# Mutating a minibinder against Rpo11

The target was DNA-directed RNA polymerase subunit Rpo11 from Nitrososphaerota.

Target sequence: MNKMEIKIDKQDNRATLEITDEDLAIGYILRKELLENNEVVFAGAVKPHPLVNNFKVQVETKKKDAMAQIITSSNNAVQTSNEIFEKFSKSLKK

Starting binder: SKEREELKAIIEEVKDYLEPDVELPENLTDDELYELKEERSKLARDAKARFLKEAEAIGDGSANITNN

Here is the predicted structure of the unmutated complex.
């Protein structure tokens, strides 16, 4: 199964998620949710090694709650991902 | 056709979520549009499943967390 690792800054306002064996689109969805979150100062999705199947989502928050904002945005991403899937499911089949 | 334009509009609507830096070509065939729709639909379904799994892992302490 795919593994997620979270590295949190000592001030707890910065975190990096390392995600393995997932499509980079997963990172873009989470990044978009984080950027819509008023407590988030910065969010980025990067693929540091194009030949390795991993990528990173980087987050900086206004307060010492980067983990809490990642959890909130991940829950919002569930709903957003479902909405995207439903939009495509309603399109006509070939 | 109407179905093609409707599908293209959906793809463009969700582009910022899935591939923000990629431009959608104007001249895709119907087969290419269908394949893109299927690929994006699968990505969305997999993303939903992944985020649900992440929420469970964080909630029960299964995620690897390192303080710096």
């Amino acid at each position: 199964m795919n593994k997620m690792e979270i590295k949190i800054d000592k001030q707890d306002n910065r975190a990096t998620l390392e995600i393995t064996d997932e499509d980079l689109a997963i990172g873009y969805i989470l990044r978009k949710e984080l950027l819509e979150n008023n407590e988030v100062v910065f969010a980025g999705a990067v693929k540091p090694h194009p030949l390795v199947n991993n990528f990173k989502v980087q987050v900086e928050t206004k307060k010492k709650d980067a983990m809490a904002q990642i959890i909130t945005s991940s829950n919002n991403a569930v709903q957003t991902s479902n909405e995207i899937f439903e939009k495509f499911s309603k399109s006509l089949k070939k | 056709s109407k179905e093609r334009e409707e599908l293209k509009a959906i793809i463009e609507e969700v582009k910022d979520y899935l591939e923000p830096d990629v431009e959608l070509p104007e001249n895709l065939t119907d087969d290419e549009l269908y394949e893109l729709k299927e690929e994006r639909s699968k990505l969305a379904r997999d993303a939903k499943a992944r985020f649900l799994k992440e929420a469970e892992a964080i909630g029960d302490g299964s995620a690897n967390i390192t303080n710096n």

Every structure and effect on binding described here came from computation, not from an experiment.

## 1. I65F

Predicted binding was weaker with I65F. In the binder's strand, Ile65 had rested against target Ile6, Ile8 and Met67. The phenylalanine variant could not be placed reliably, perhaps because the ring was too bulky for that spot.

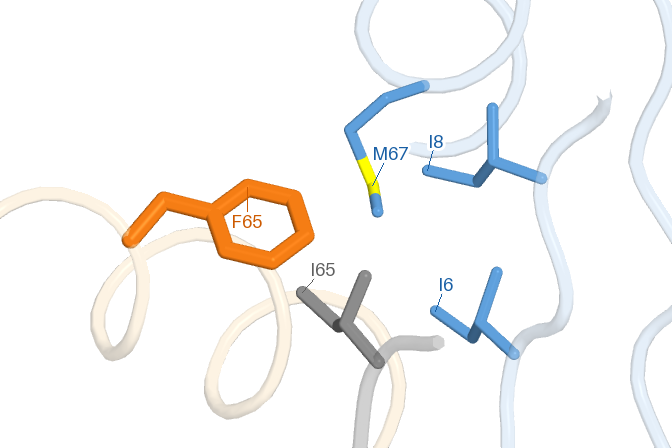
I65F superimposed on the earlier pose, with the old side chain gray, the new one orange, and target Ile6, Ile8 and Met67 blue. Throughout, dashed lines are the polar contacts of just the one model drawn; the discussion ignores those that don't recur across predictions.

## 2. N67D

N67D was computed to be unfavorable. Binder Asn67, in the same strand, had only grazed target Ile8, and the variant had no dependable pose. The added charge may have been responsible, but so slight a contact explained little.

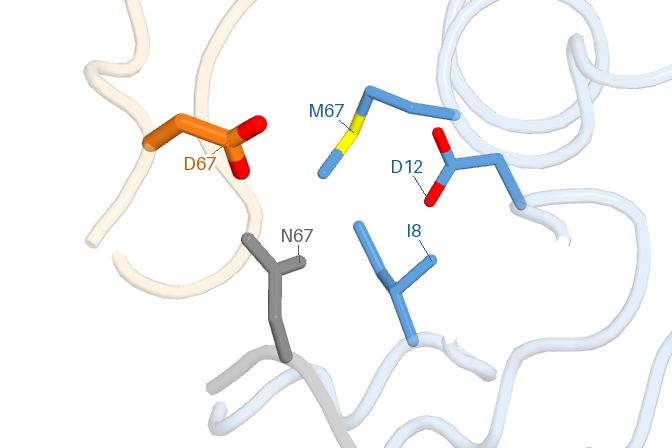
N67D superimposed on the earlier pose, near target Ile8, Asp12 and Met67.

## 3. E54L

The calculation favored E54L, and this candidate became the working design. In the binder's second helix, Glu54 had touched target Met4, while leucine reached both Met4 and Ile6. A nonpolar side chain probably suited this greasy patch better than a carboxylate. Among other shifts, binder Ala63 met target Ile6 and Ile8, and binder Tyr17 traded a backbone hydrogen bond with target Ile29 for a hydrogen bond to Glu33.

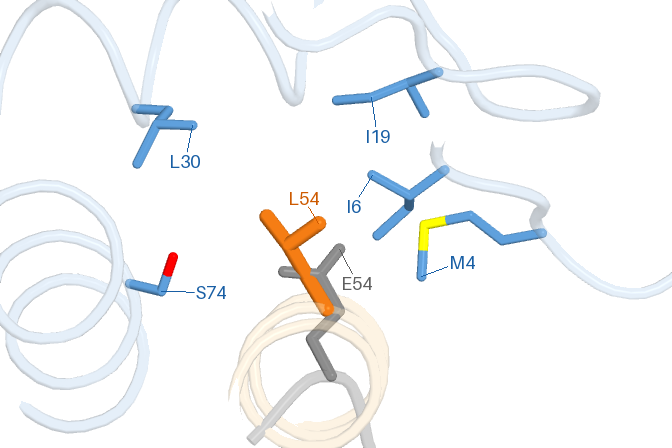
E54L with target Met4, Ile6, Ile19, Leu30 and Ser74.

## 4. R40D

R40D was predicted to be harmless, but brought no gain and was not kept. Arginine and aspartate both lay against target Phe88 from the binder's second helix, suggesting that positive charge was dispensable here.

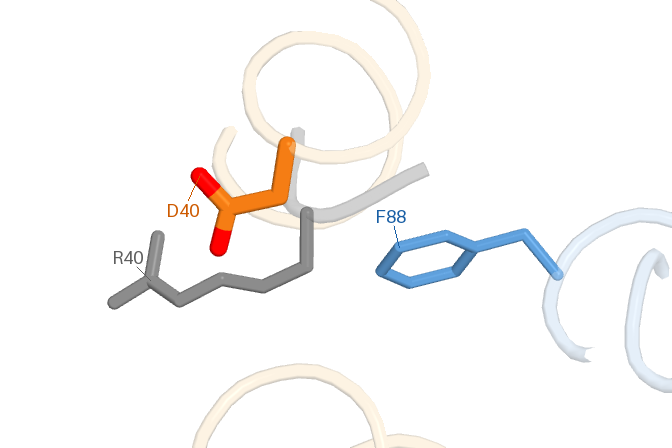
R40D beside target Phe88.

## 5. N68E

N68E weakened predicted binding. The binder's terminal Asn68 had made a backbone hydrogen bond with target Lys10 and leaned on Gln11, whereas glutamate held no lasting contact. Although that bond belonged to the backbone, the side chain apparently influenced whether it formed.

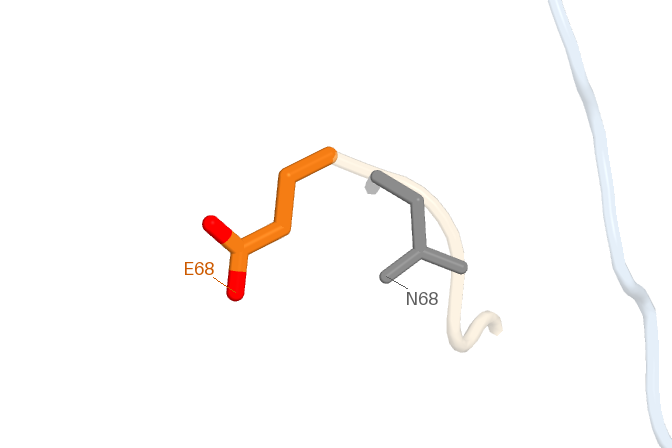
N68E, with the earlier binder superimposed on the new pose.

## 6. F51Y

F51Y was disfavored by the calculation. From the binder's second helix, Phe51 had nestled among target Ile26, Ile29, Leu30, Ala77 and Val78. Tyrosine left the binding mode uncertain, plausibly because a hydroxyl is costly to bury in such a nonpolar pocket.

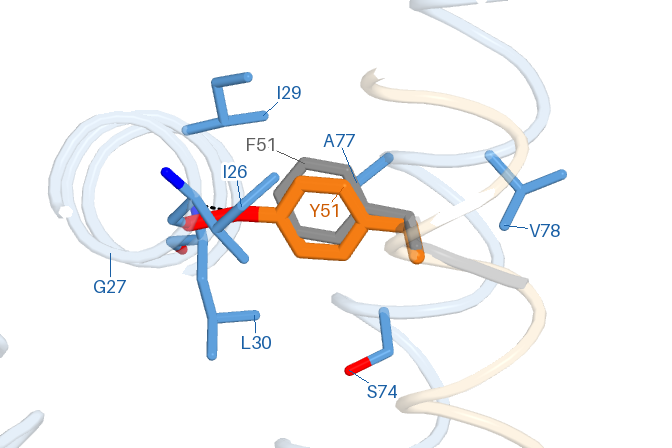
F51Y among target Ile26, Ile29, Leu30, Ala77 and Val78.

## 7. K48L

Predicted binding was much weaker with K48L. Lys48, in the binder's second helix, had lain against target Val78 and Asn82 and hydrogen-bonded to the latter. No trustworthy pose emerged with leucine, which offers nonpolar surface but lacks lysine's reach and polar tip, a likely reason for the drop.

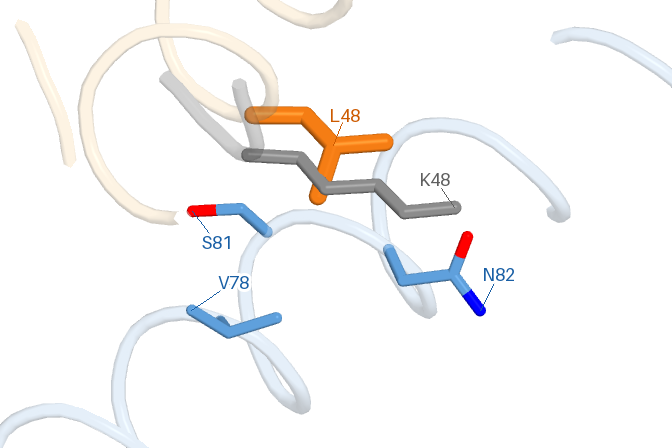
K48L near target Val78, Ser81 and Asn82.

## 8. Y17F

Y17F was predicted to be harmful. In the binder's first helix, phenylalanine retained tyrosine's contacts with target Ile29, Thr80 and Ile84 and added Ser81, but lost the hydrogen bond to Glu33. The hydroxyl therefore seemed useful, although binder Leu52 also slipped away from target Val78.

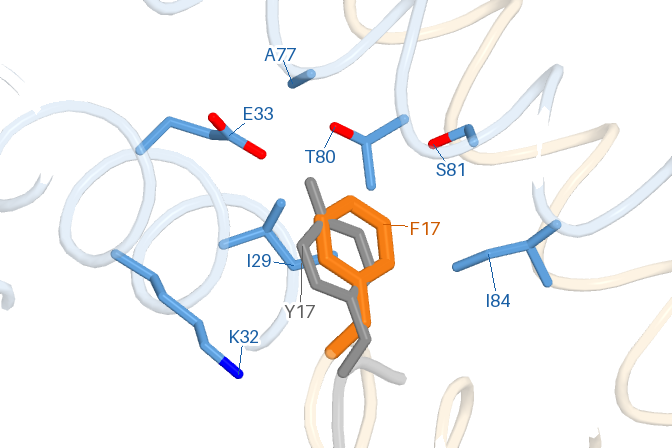
Y17F with target Ile29, Glu33, Thr80, Ser81 and Ile84.

## 9. L7Q

The calculation disfavored L7Q. Leu7, in the binder's first helix, had pressed against target Phe88, while glutamine found no consistent partner. A polar amide was presumably a poorer cover for the aromatic ring, and a new contact between binder Glu38 and target Leu92 did not compensate.

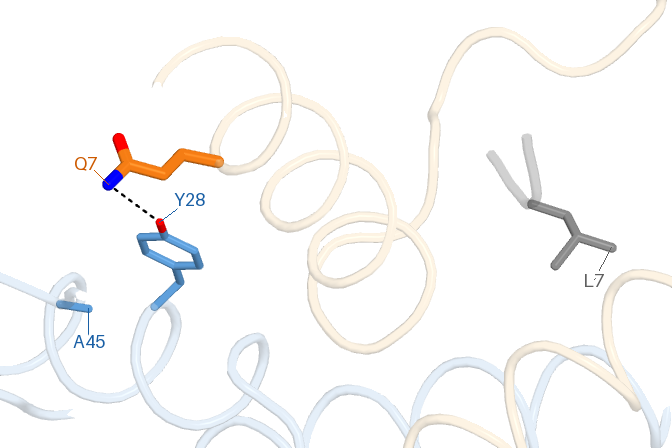
L7Q, with the earlier binder superimposed on the new pose and target Tyr28 and Ala45 drawn.

## 10. R40V

R40V was computed to be unfavorable. Binder Arg40 had touched target Phe88, but the valine variant could not be positioned with confidence. Since aspartate was tolerated, losing length or positive charge was an unlikely cause. Valine's branching next to the backbone may have fitted this helical site badly.

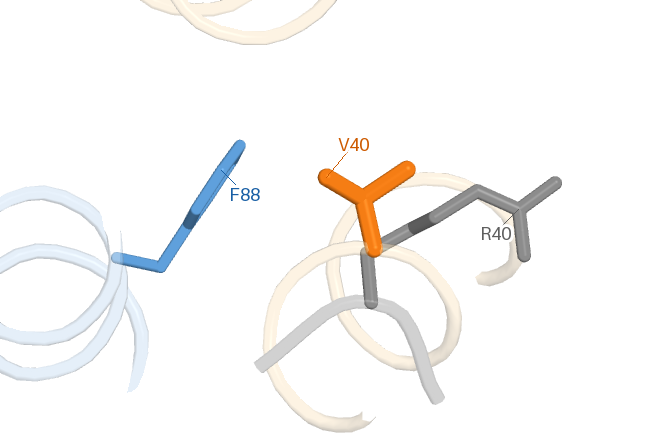
R40V beside target Phe88.

## 11. N64V

N64V left predicted binding essentially unchanged and was not carried forward. With either residue, the binder's strand hydrogen-bonded to target Ile6 and Ile8. Those bonds joined backbone to backbone, which probably explained the tolerance.

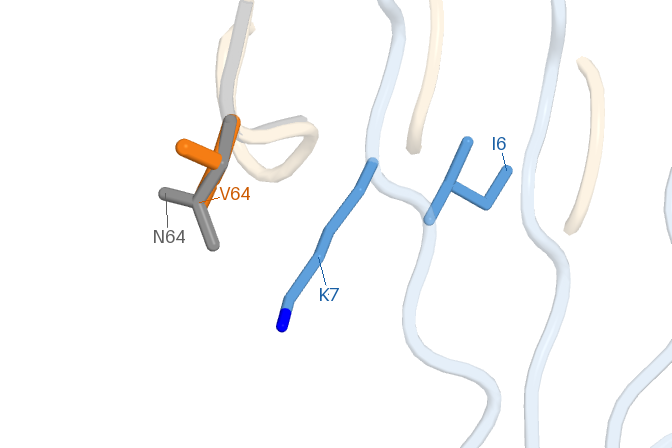
N64V alongside target Ile6 and Lys7.

## 12. R40Y

Predicted binding was stronger with R40Y, which joined E54L in the working design. Like arginine, binder Tyr40 contacted target Phe88, but it could offer ring-against-ring packing, which arginine, aspartate and valine could not. That may have outweighed the contacts that binder Ser41, Ala44 and Phe51 lost with target Phe88, Phe85 and Val78, respectively.

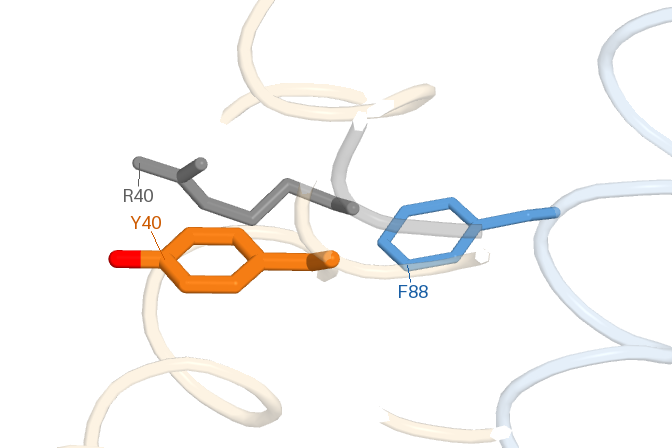
R40Y beside target Phe88.

## 13. F51W

F51W was predicted to be harmful. Binder Trp51 kept phenylalanine's contacts with target Ile26, Ile29, Leu30, Ser74 and Ala77 and added Val78, which binder Lys48 stopped touching. Those contacts alone did not explain the result. Tryptophan and tyrosine both add bulk and a polar group, so the pocket may have preferred phenylalanine's smaller, wholly nonpolar ring.

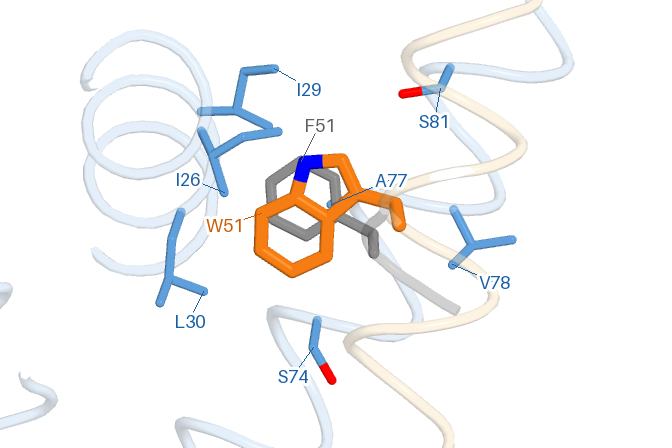
F51W among target Ile26, Ile29, Leu30, Ser74, Ala77 and Val78.

## 14. V14A

V14A made predicted binding much stronger and was added to the working design. In the binder's first helix, Val14 had touched target Ile84 and Phe88, while alanine touched only Phe88. Some contacts elsewhere lapsed, but binder Glu3 reached target Leu92, binder Tyr34 met target Lys93, and binder Asp31 formed a salt bridge with target Lys94. The smaller, helix-friendly alanine may have let the binder settle better around the target's C-terminal end.

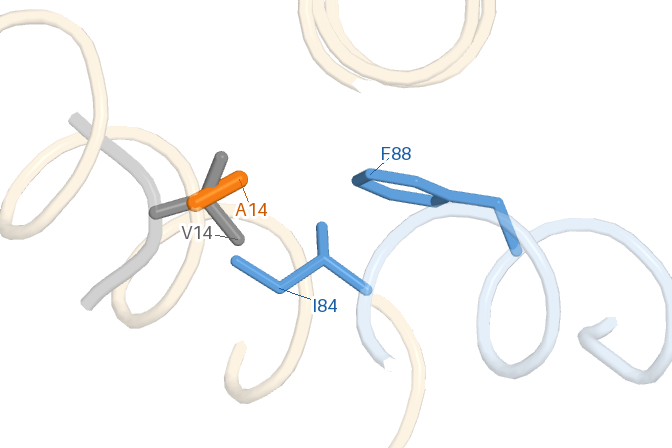
V14A with target Ile84 and Phe88.

## 15. R45P

R45P was disfavored by the calculation. Proline preserved binder Arg45's contact with target Phe85, but it tends to distort helices. That could explain why, earlier in the second helix, binder Asp31, Tyr34 and Lys37 lost interactions with target Lys94, Lys93 and Ser91, respectively.

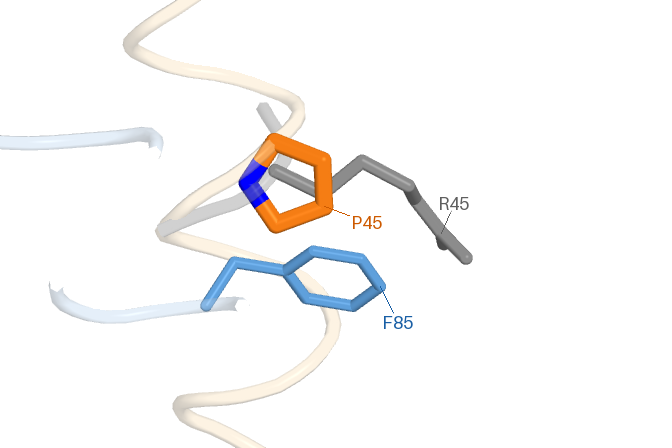
R45P beside target Phe85.

## 16. N64E

N64E was computed to be neutral, so the working design kept asparagine. Binder Glu64 maintained the backbone bonds to target Ile6 and Ile8 and the contact with Lys7, again suggesting a permissive position. The salt bridge from binder Asp31 to target Lys94 disappeared without evident cost.

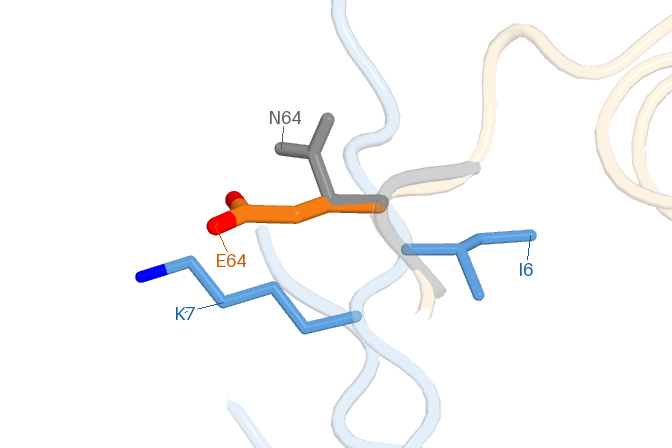
N64E alongside target Ile6 and Lys7.

## 17. E3S

Predicted binding stayed about the same with E3S, and the mutation was not retained. Near the start of the binder's first helix, glutamate and serine both touched target Leu92, so neither length nor charge appeared important.

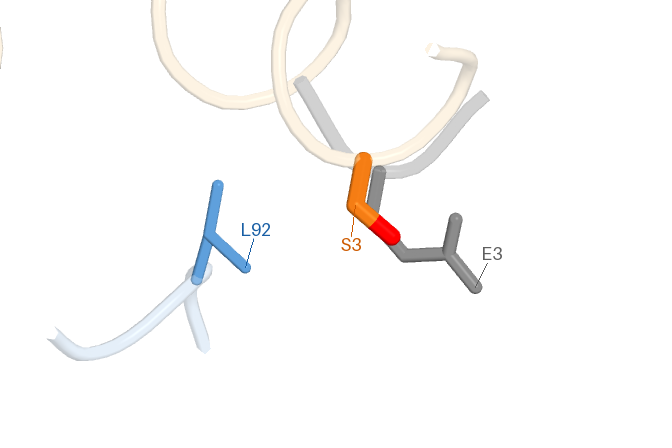
E3S beside target Leu92.

## 18. S41F

S41F gave weaker predicted binding. Ser41, in the binder's second helix, had contacted target Phe88, and phenylalanine extended to Phe85 and Leu92 as well. However, binder Glu3 and Tyr34 lost touch with target Leu92, and binder Asp31 lost its salt bridge. The large ring may have gained its contacts by displacing its neighbors.

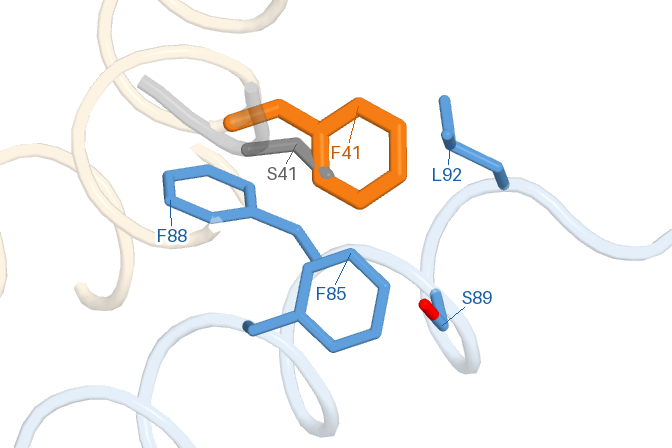
S41F with target Phe85, Phe88, Ser89 and Leu92.

## The resulting design and what Rpo11 wants

The best design was candidate 14, carrying V14A/R40Y/E54L, with a confidently modelled interface and much stronger predicted binding than the start.

Final sequence: SKEREELKAIIEEAKDYLEPDVELPENLTDDELYELKEEYSKLARDAKARFLKLAEAIGDGSANITNN

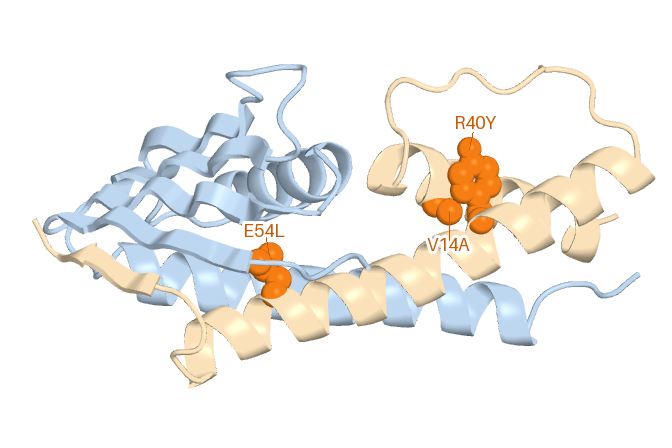
The final complex, with the target pale blue, the binder pale orange and the V14A/R40Y/E54L side chains as orange spheres.

The predictions favored nonpolar packing matched to the space available. Around target Phe88, that meant leucine at binder position 7, a small alanine at 14 and an aromatic tyrosine at 40. Binder Phe51 suited the pocket lined by target Ile26, Ile29 and Leu30, while binder Leu54 suited target Met4 and Ile6.

They also favored hydrogen-bonding side chains where the target offered partners: binder Tyr17 for target Glu33, and especially binder Lys48 for target Asn82. The binder's C-terminal segment paired with the backbone of target Ile6, Ile8 and Lys10, and fared best with its own Ile65, Asn67 and Asn68 intact. Binder positions 3 and 64 tolerated the substitutions tried.

In the binder, the calculations argued against larger side chains at 41, 51 and 65, acidic residues at 67 and 68, glutamine at 7, valine at 40, proline at 45, and removal of the polar groups at 17 and 48.